Researcher: How does a binder grip a surface where charged carboxylates sit among small and nonpolar side chains? That is the problem at this site on a bacterial MmcQ/YjbR family DNA-binding protein.

The target sequence is MTTHDDVRRICSRLPGAVEGVDRFGFSVEVKGKFKGFLWTWAERIDPKKARVVNDSVLAIIVPGLAAKDAINQSDPDKYIIDPHYNGFPAVLVRLDAVDPEELEDLIVEAWRCKAPPALVKQYDTSTQ

The starting design, a 63-residue minibinder, is GRREEREREFRLIYRILRSRYRKLRRRGRGNFSFLEAAAQAQQALARGEDYSEVLERALRELQ

Predicted starting complex, target first:
Amino acid sequence: MTTHDDVRRICSRLPGAVEGVDRFGFSVEVKGKFKGFLWTWAERIDPKKARVVNDSVLAIIVPGLAAKDAINQSDPDKYIIDPHYNGFPAVLVRLDAVDPEELEDLIVEAWRCKAPPALVKQYDTSTQ
Amino acid sequence: GRREEREREFRLIYRILRSRYRKLRRRGRGNFSFLEAAAQAQQALARGEDYSEVLERALRELQ
């Protein structure tokens, strides 16, 4: 089982990653704009009401729709399918089902999708 | 069915790729994305390609 503190620990090692203010999530700054690479999922519980944040599920950016499909198929107990995310390259991972190593892999890859090449190079050099 | 078998095969490949990826990262080897290799493997299995050939190719791409 993983927690928001695990996410913070992982992201603390990613150059340029910053935590969101009002809603749990992480972004990286690119040319003055913040590019989100993970955030809490807003669930539609009642179709007649606004979506409600579910802190147990994390939306994590992936490189594309093929990667999204592969991850979702990898373990259907870990990943939620939400039609609102159709066509959007992110997976919805259950924090109580994913192991810490898989969560780290997903988060690093998400950050790599959004971070400028210079920061990615900095990260890759520091981990060697 | 065959669909269910392909799904089981992909889940095994995914676990193997993640294990290999983490070993390579711990040894400081190269930049590569296991997600791209996994996506290609899933598509190959969906096309009906052989499990052993798909796995071997995915591992080579991951290096």

Modeller: All structures and binding effects here are inferred by computation, not observed. The binder presents two helices to a mostly helical site, with one stretch around target A70 and an acidic one around target D105.

Researcher: Does R6V, in the binder's first helix, impair binding?

Modeller: No; predicted binding is about the same, and the starting design remains the current lead. R6 has no steady target contact to lose, though the valine candidate's placement is uncertain.

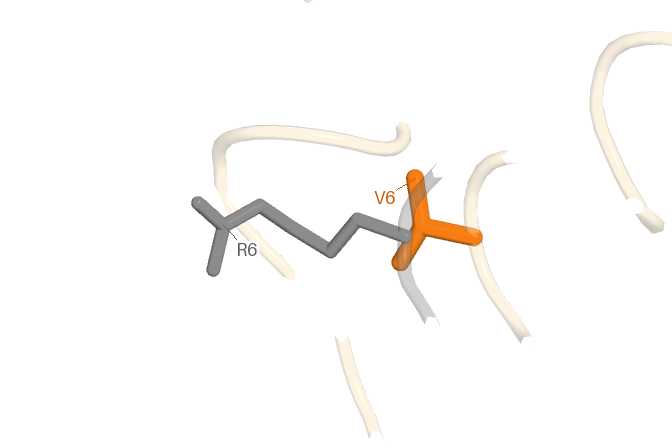
R6V, with no target residue near enough to draw; close-ups show old side chains in gray, new ones in orange and target residues in blue. Throughout, dashed lines are the polar contacts of just the one model drawn; the text follows the consensus of the predictions, so the two can differ.

Researcher: What does R18A, in the same helix, mean for target engagement?

Modeller: Probably stronger engagement, and it becomes the current lead. Arginine packs on target E102 and forms a salt bridge with D105, which alanine only grazes. Binder R25 gains contact with target V108, so trimming the long side chain may let the helix settle differently.

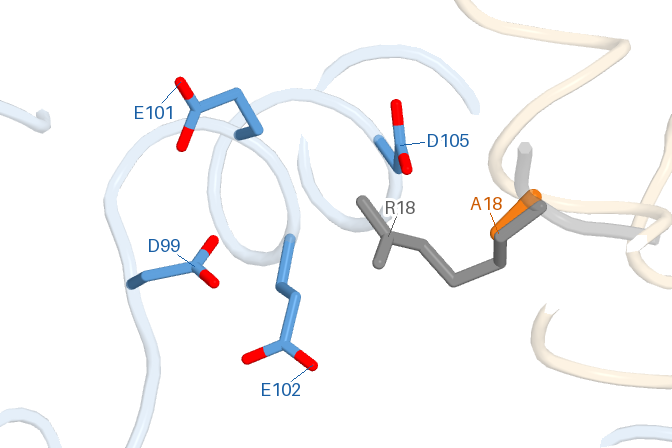
R18A beside target E101, E102 and D105.

Researcher: Which way does L35G, in the second helix, shift affinity?

Modeller: Sharply downward, by prediction. Leucine packs against target P63, I71 and E109, while the glycine candidate has no reliable binding position. Glycine removes that packing surface and tends to loosen helices, either of which could contribute.

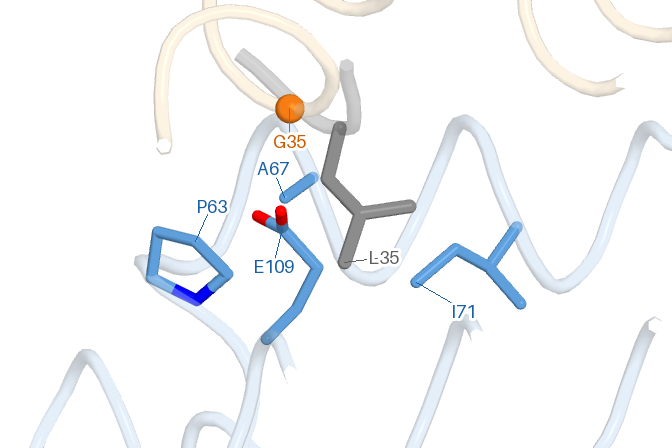
L35G laid onto the earlier pose, near target P63, I71 and E109.

Researcher: Does A46R, farther along that helix, impair binding?

Modeller: No, it improves predicted binding and is carried forward. Alanine makes no steady contact, whereas arginine reaches target D69 and forms a salt bridge, the likely source of the gain.

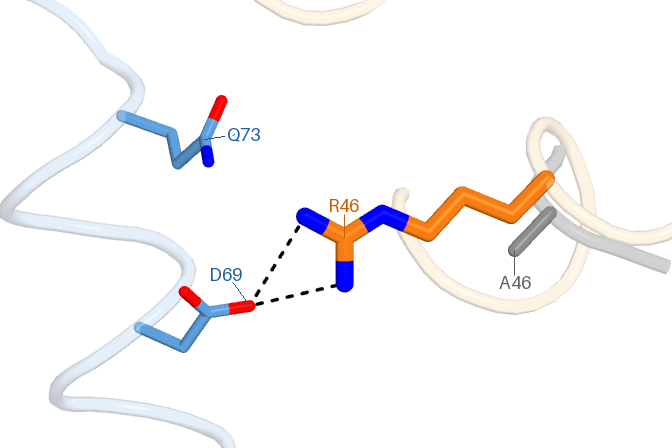
A46R with target D69 and Q73.

Researcher: With R46 in place, what is the consequence of L35G?

Modeller: Probably weaker engagement, so leucine stays. Its packing on target P63, I71 and E109 gives way to backbone hydrogen bonds from binder G35 and F34 to E109. Binder Y14 gains target I71, but binder Y21 loses E109 and F34 loses D105. The new contacts apparently fall short of replacing the old.

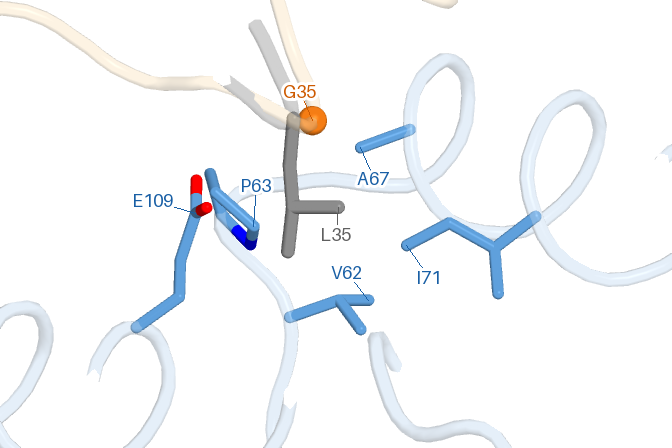
L35G with target P63, I71 and E109.

Researcher: In which direction does Q42L, in the second helix, move affinity?

Modeller: Upward; affinity likely rises, making this the current lead. Glutamine packs only on target A70, while leucine lies across D69, A70 and Q73. Even polar residues have carbon surfaces to pack against, and this broader fit seems to outweigh binder E36 losing target P63.

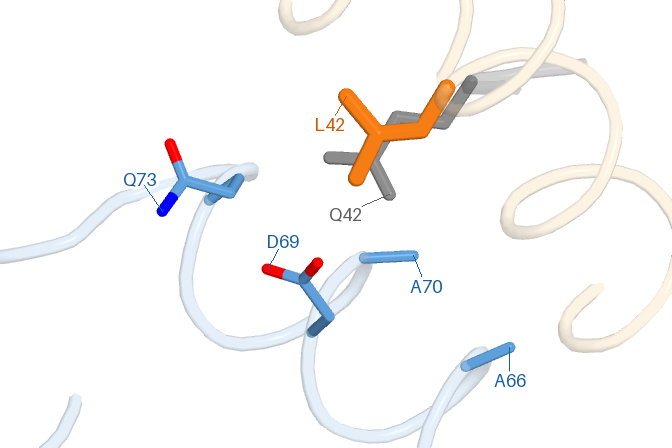
Q42L with target D69, A70 and Q73.

Researcher: Does L35G impair binding now that L42 is present?

Modeller: Yes, predicted binding is severely impaired, and leucine is kept. Without its contacts to target P63, I71 and E109, no dependable pose emerges. The gains farther along the helix apparently cannot compensate.

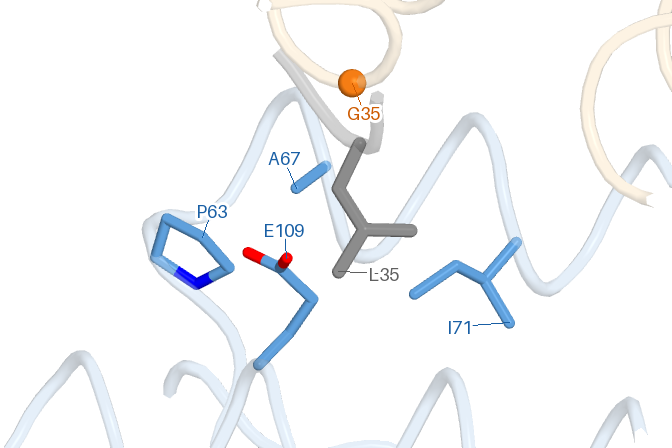
L35G superimposed on the earlier pose, beside target P63, I71 and E109.

Researcher: What should we expect from R27N, late in the first helix?

Modeller: Probably no change in engagement, so the current lead stands. Arginine only brushes target T127 and Q128, and asparagine has no steady partner. Binder R25 also stops packing on target E104, suggesting that these contacts matter little.

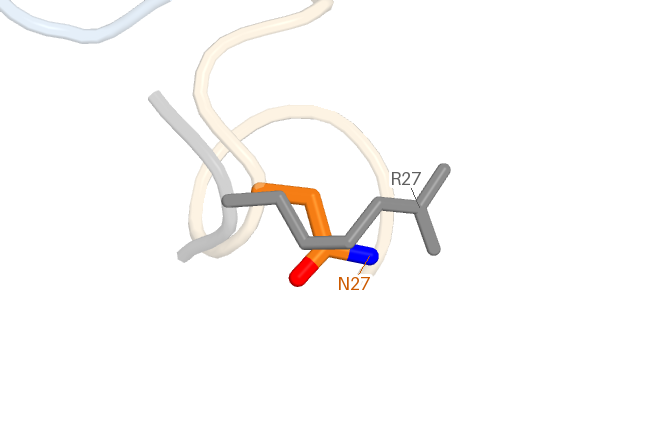
R27N, with no target residue close enough to show.

Researcher: Where does A39L, in the second helix, send affinity?

Modeller: Downward; it likely drops steeply, and alanine stays. A39 packs against target A66, but the leucine candidate cannot be placed with confidence. An alanine pair allows helices to approach closely, and leucine may not fit the gap.

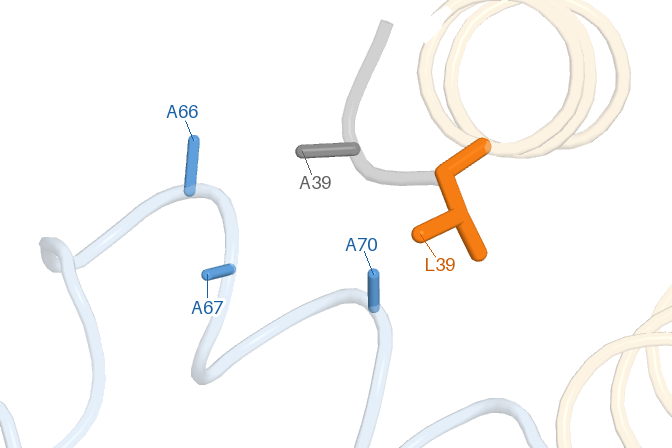
A39L laid onto the earlier pose, near target A66, A67 and A70.

Researcher: Does F10M, in the first helix, impair binding?

Modeller: Yes, greatly, according to the prediction, so phenylalanine remains. Its ring covers target A70, Q73 and S74, while methionine yields no convincing pose. Both are nonpolar, so the ring's broad, rigid shape may be what counts.

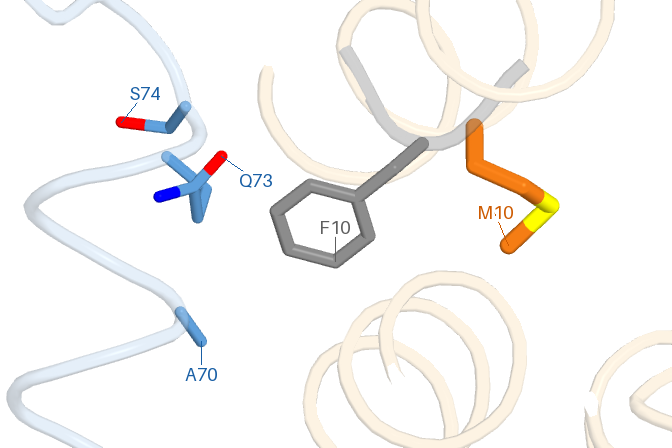
F10M overlaid on the earlier pose, with target A70, Q73 and S74.

Researcher: How does R25Q, in that same helix, affect engagement?

Modeller: Probably much weaker engagement, and it is dropped. In the current lead, R25 packs on target E104 and forms a salt bridge with D105. Neutral glutamine cannot pair charges, which may explain why the candidate lacks a settled position.

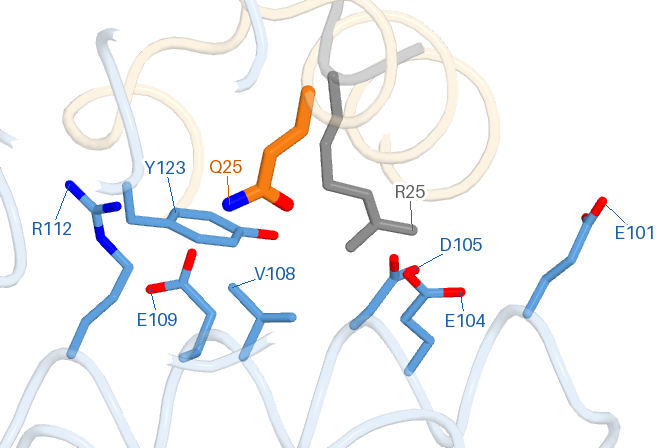
R25Q laid onto the earlier pose, near target E104 and D105.

Researcher: Which way does R22K, one turn earlier, shift affinity?

Modeller: Far downward, as modelled, so arginine stays. R22 packs against target E101 and D105 and forms salt bridges with both; lysine gives no trustworthy pose. It keeps the charge, but perhaps cannot span these carboxylates as arginine's broad guanidinium group does.

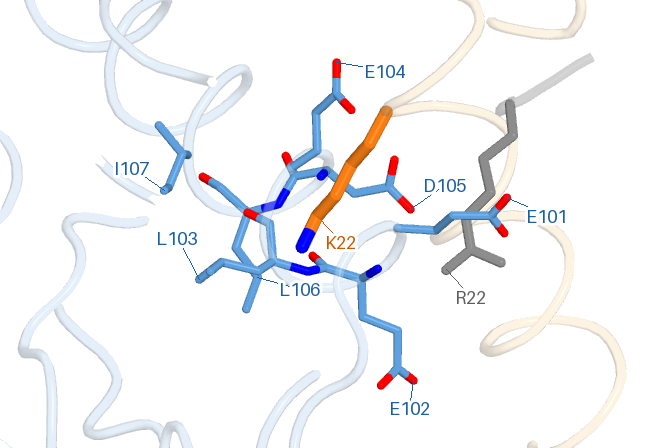
R22K superimposed on the earlier pose, with target E101, E102 and D105.

Researcher: Does R46K, in the second helix, impair binding?

Modeller: Yes, the predicted loss is large, and R46 is retained. Arginine pairs with target D69, whereas the lysine candidate has no reliable placement. Reach and hydrogen-bond geometry may matter alongside charge.

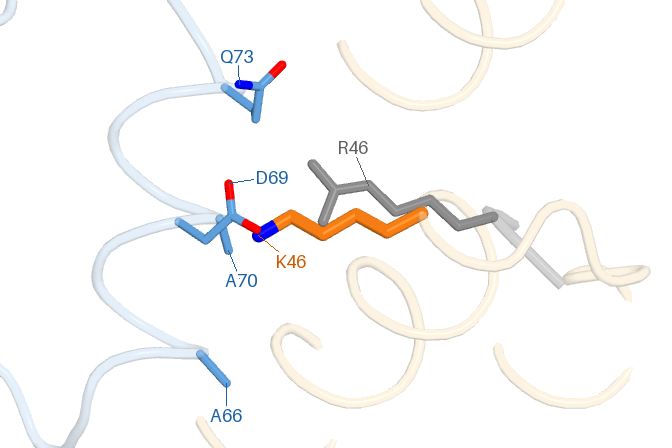
R46K laid onto the earlier pose, near target D69 and Q73.

Researcher: And the consequence of R46Y?

Modeller: Probably far weaker engagement, leaving the current lead unchanged. Tyrosine trades the salt bridge to target D69 for a hydrogen bond to Q73, apparently a poor exchange. Arginine is favored here over alanine, lysine and tyrosine.

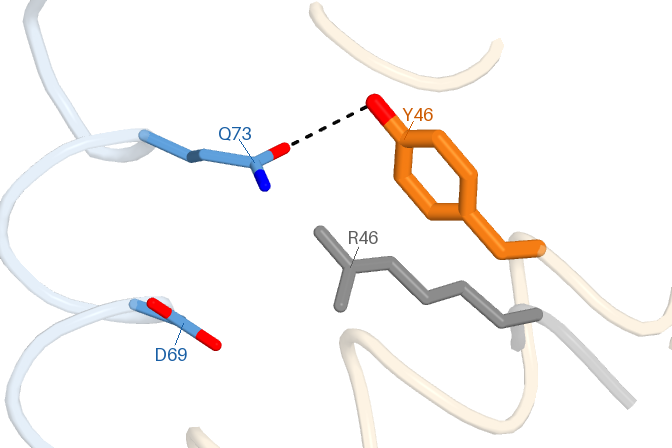
R46Y with target D69 and Q73.

Researcher: In which direction does L35Y move affinity?

Modeller: Upward; it likely rises greatly, and this candidate becomes the current lead. Tyrosine keeps leucine's contacts with target I71 and E109 but exchanges P63 for L106. The larger ring plausibly fills this nonpolar patch better. The gain comes despite binder Y21 losing its hydrogen bond to E109, and binder R22 and R25 losing packing on D105 and E104, respectively.

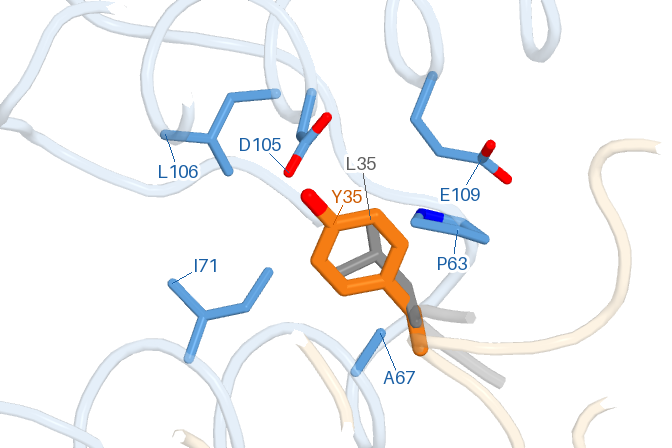
L35Y with target P63, I71, L106 and E109.

Researcher: Does A38W, about a turn along, impair binding?

Modeller: Yes, predicted binding suffers badly, so alanine is kept. A38 makes only glancing contact with target A70, and tryptophan leaves the pose unresolved. A light contact need not mean spare room, and the bulky ring may crowd the interface.

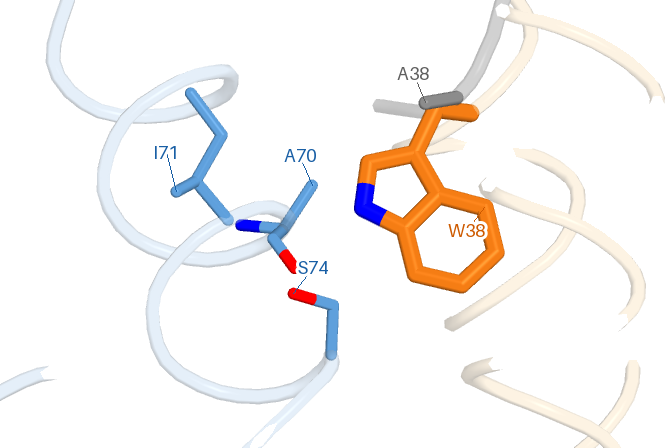
A38W with target A70, I71 and S74.

Researcher: What does E7L, in the first helix, do to engagement?

Modeller: Probably nothing appreciable, and the substitution is not adopted. Glutamate skims target Q73 and leucine packs against it, but that closer contact seems to add little.

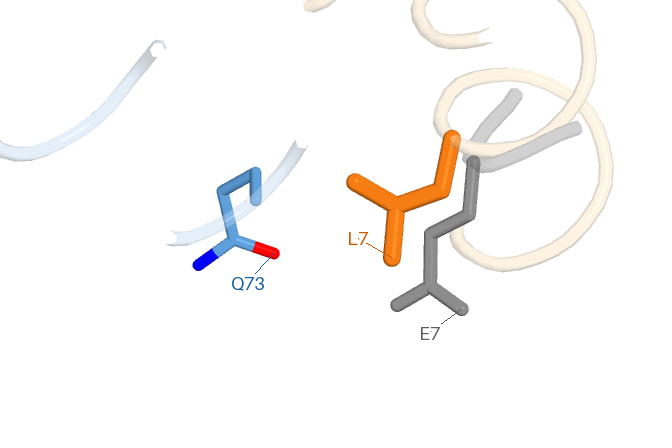
E7L beside target Q73.

Researcher: Which way does Y35V shift affinity?

Modeller: Downward; a large drop is expected, and tyrosine stays. Its ring packs on target I71, L106 and E109, while the valine candidate has no dependable pose. Short, branched valine probably cannot cover that patch, consistent with leucine outdoing glycine and tyrosine outdoing leucine.

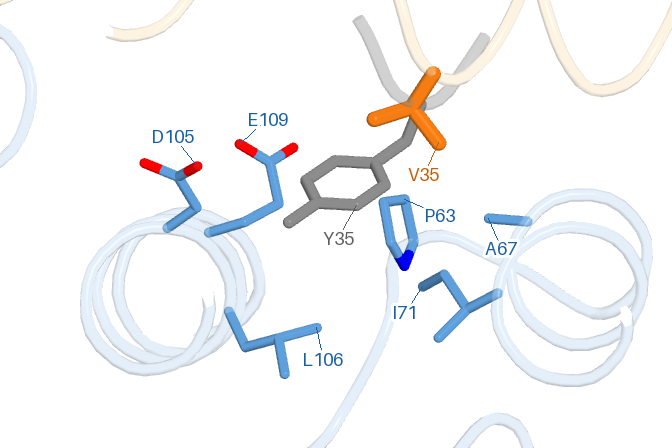
Y35V laid onto the earlier pose, near target I71, L106 and E109.

Researcher: Which design is best overall?

Modeller: The one carrying R18A, L35Y, Q42L and A46R. Its predicted binding is far better than the starting design's, and its interface is modelled with confidence.

Its sequence is GRREEREREFRLIYRILASRYRKLRRRGRGNFSFYEAAAQALQALRRGEDYSEVLERALRELQ

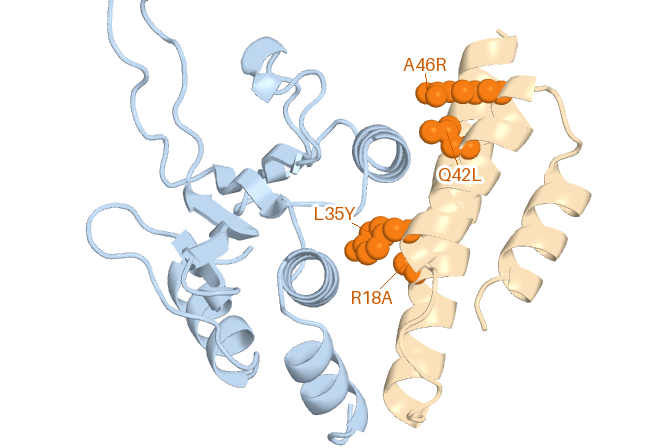
The final complex, with the target pale blue, the binder pale orange and side chains that differ from the start as orange spheres.

Researcher: What does this target want from a binder?

Modeller: The predictions favor broad packing groups: binder Y35 against target I71, L106 and E109, F10 over A70, Q73 and S74, and L42 across D69, A70 and Q73. They favor arginine at binder 22, pairing with target D105, and at 46, pairing with D69. Arginine also beats glutamine at 25, although it is not among the final design's main contacts. Alanine suits binder 18, 38 and 39, while the substitutions at 6, 7 and 27 make little difference.

The predictions argue against shrinking position 35, replacing the ring at 10 with methionine, adding bulk at 38 or 39, and treating lysine as a stand-in for arginine at 22 or 46.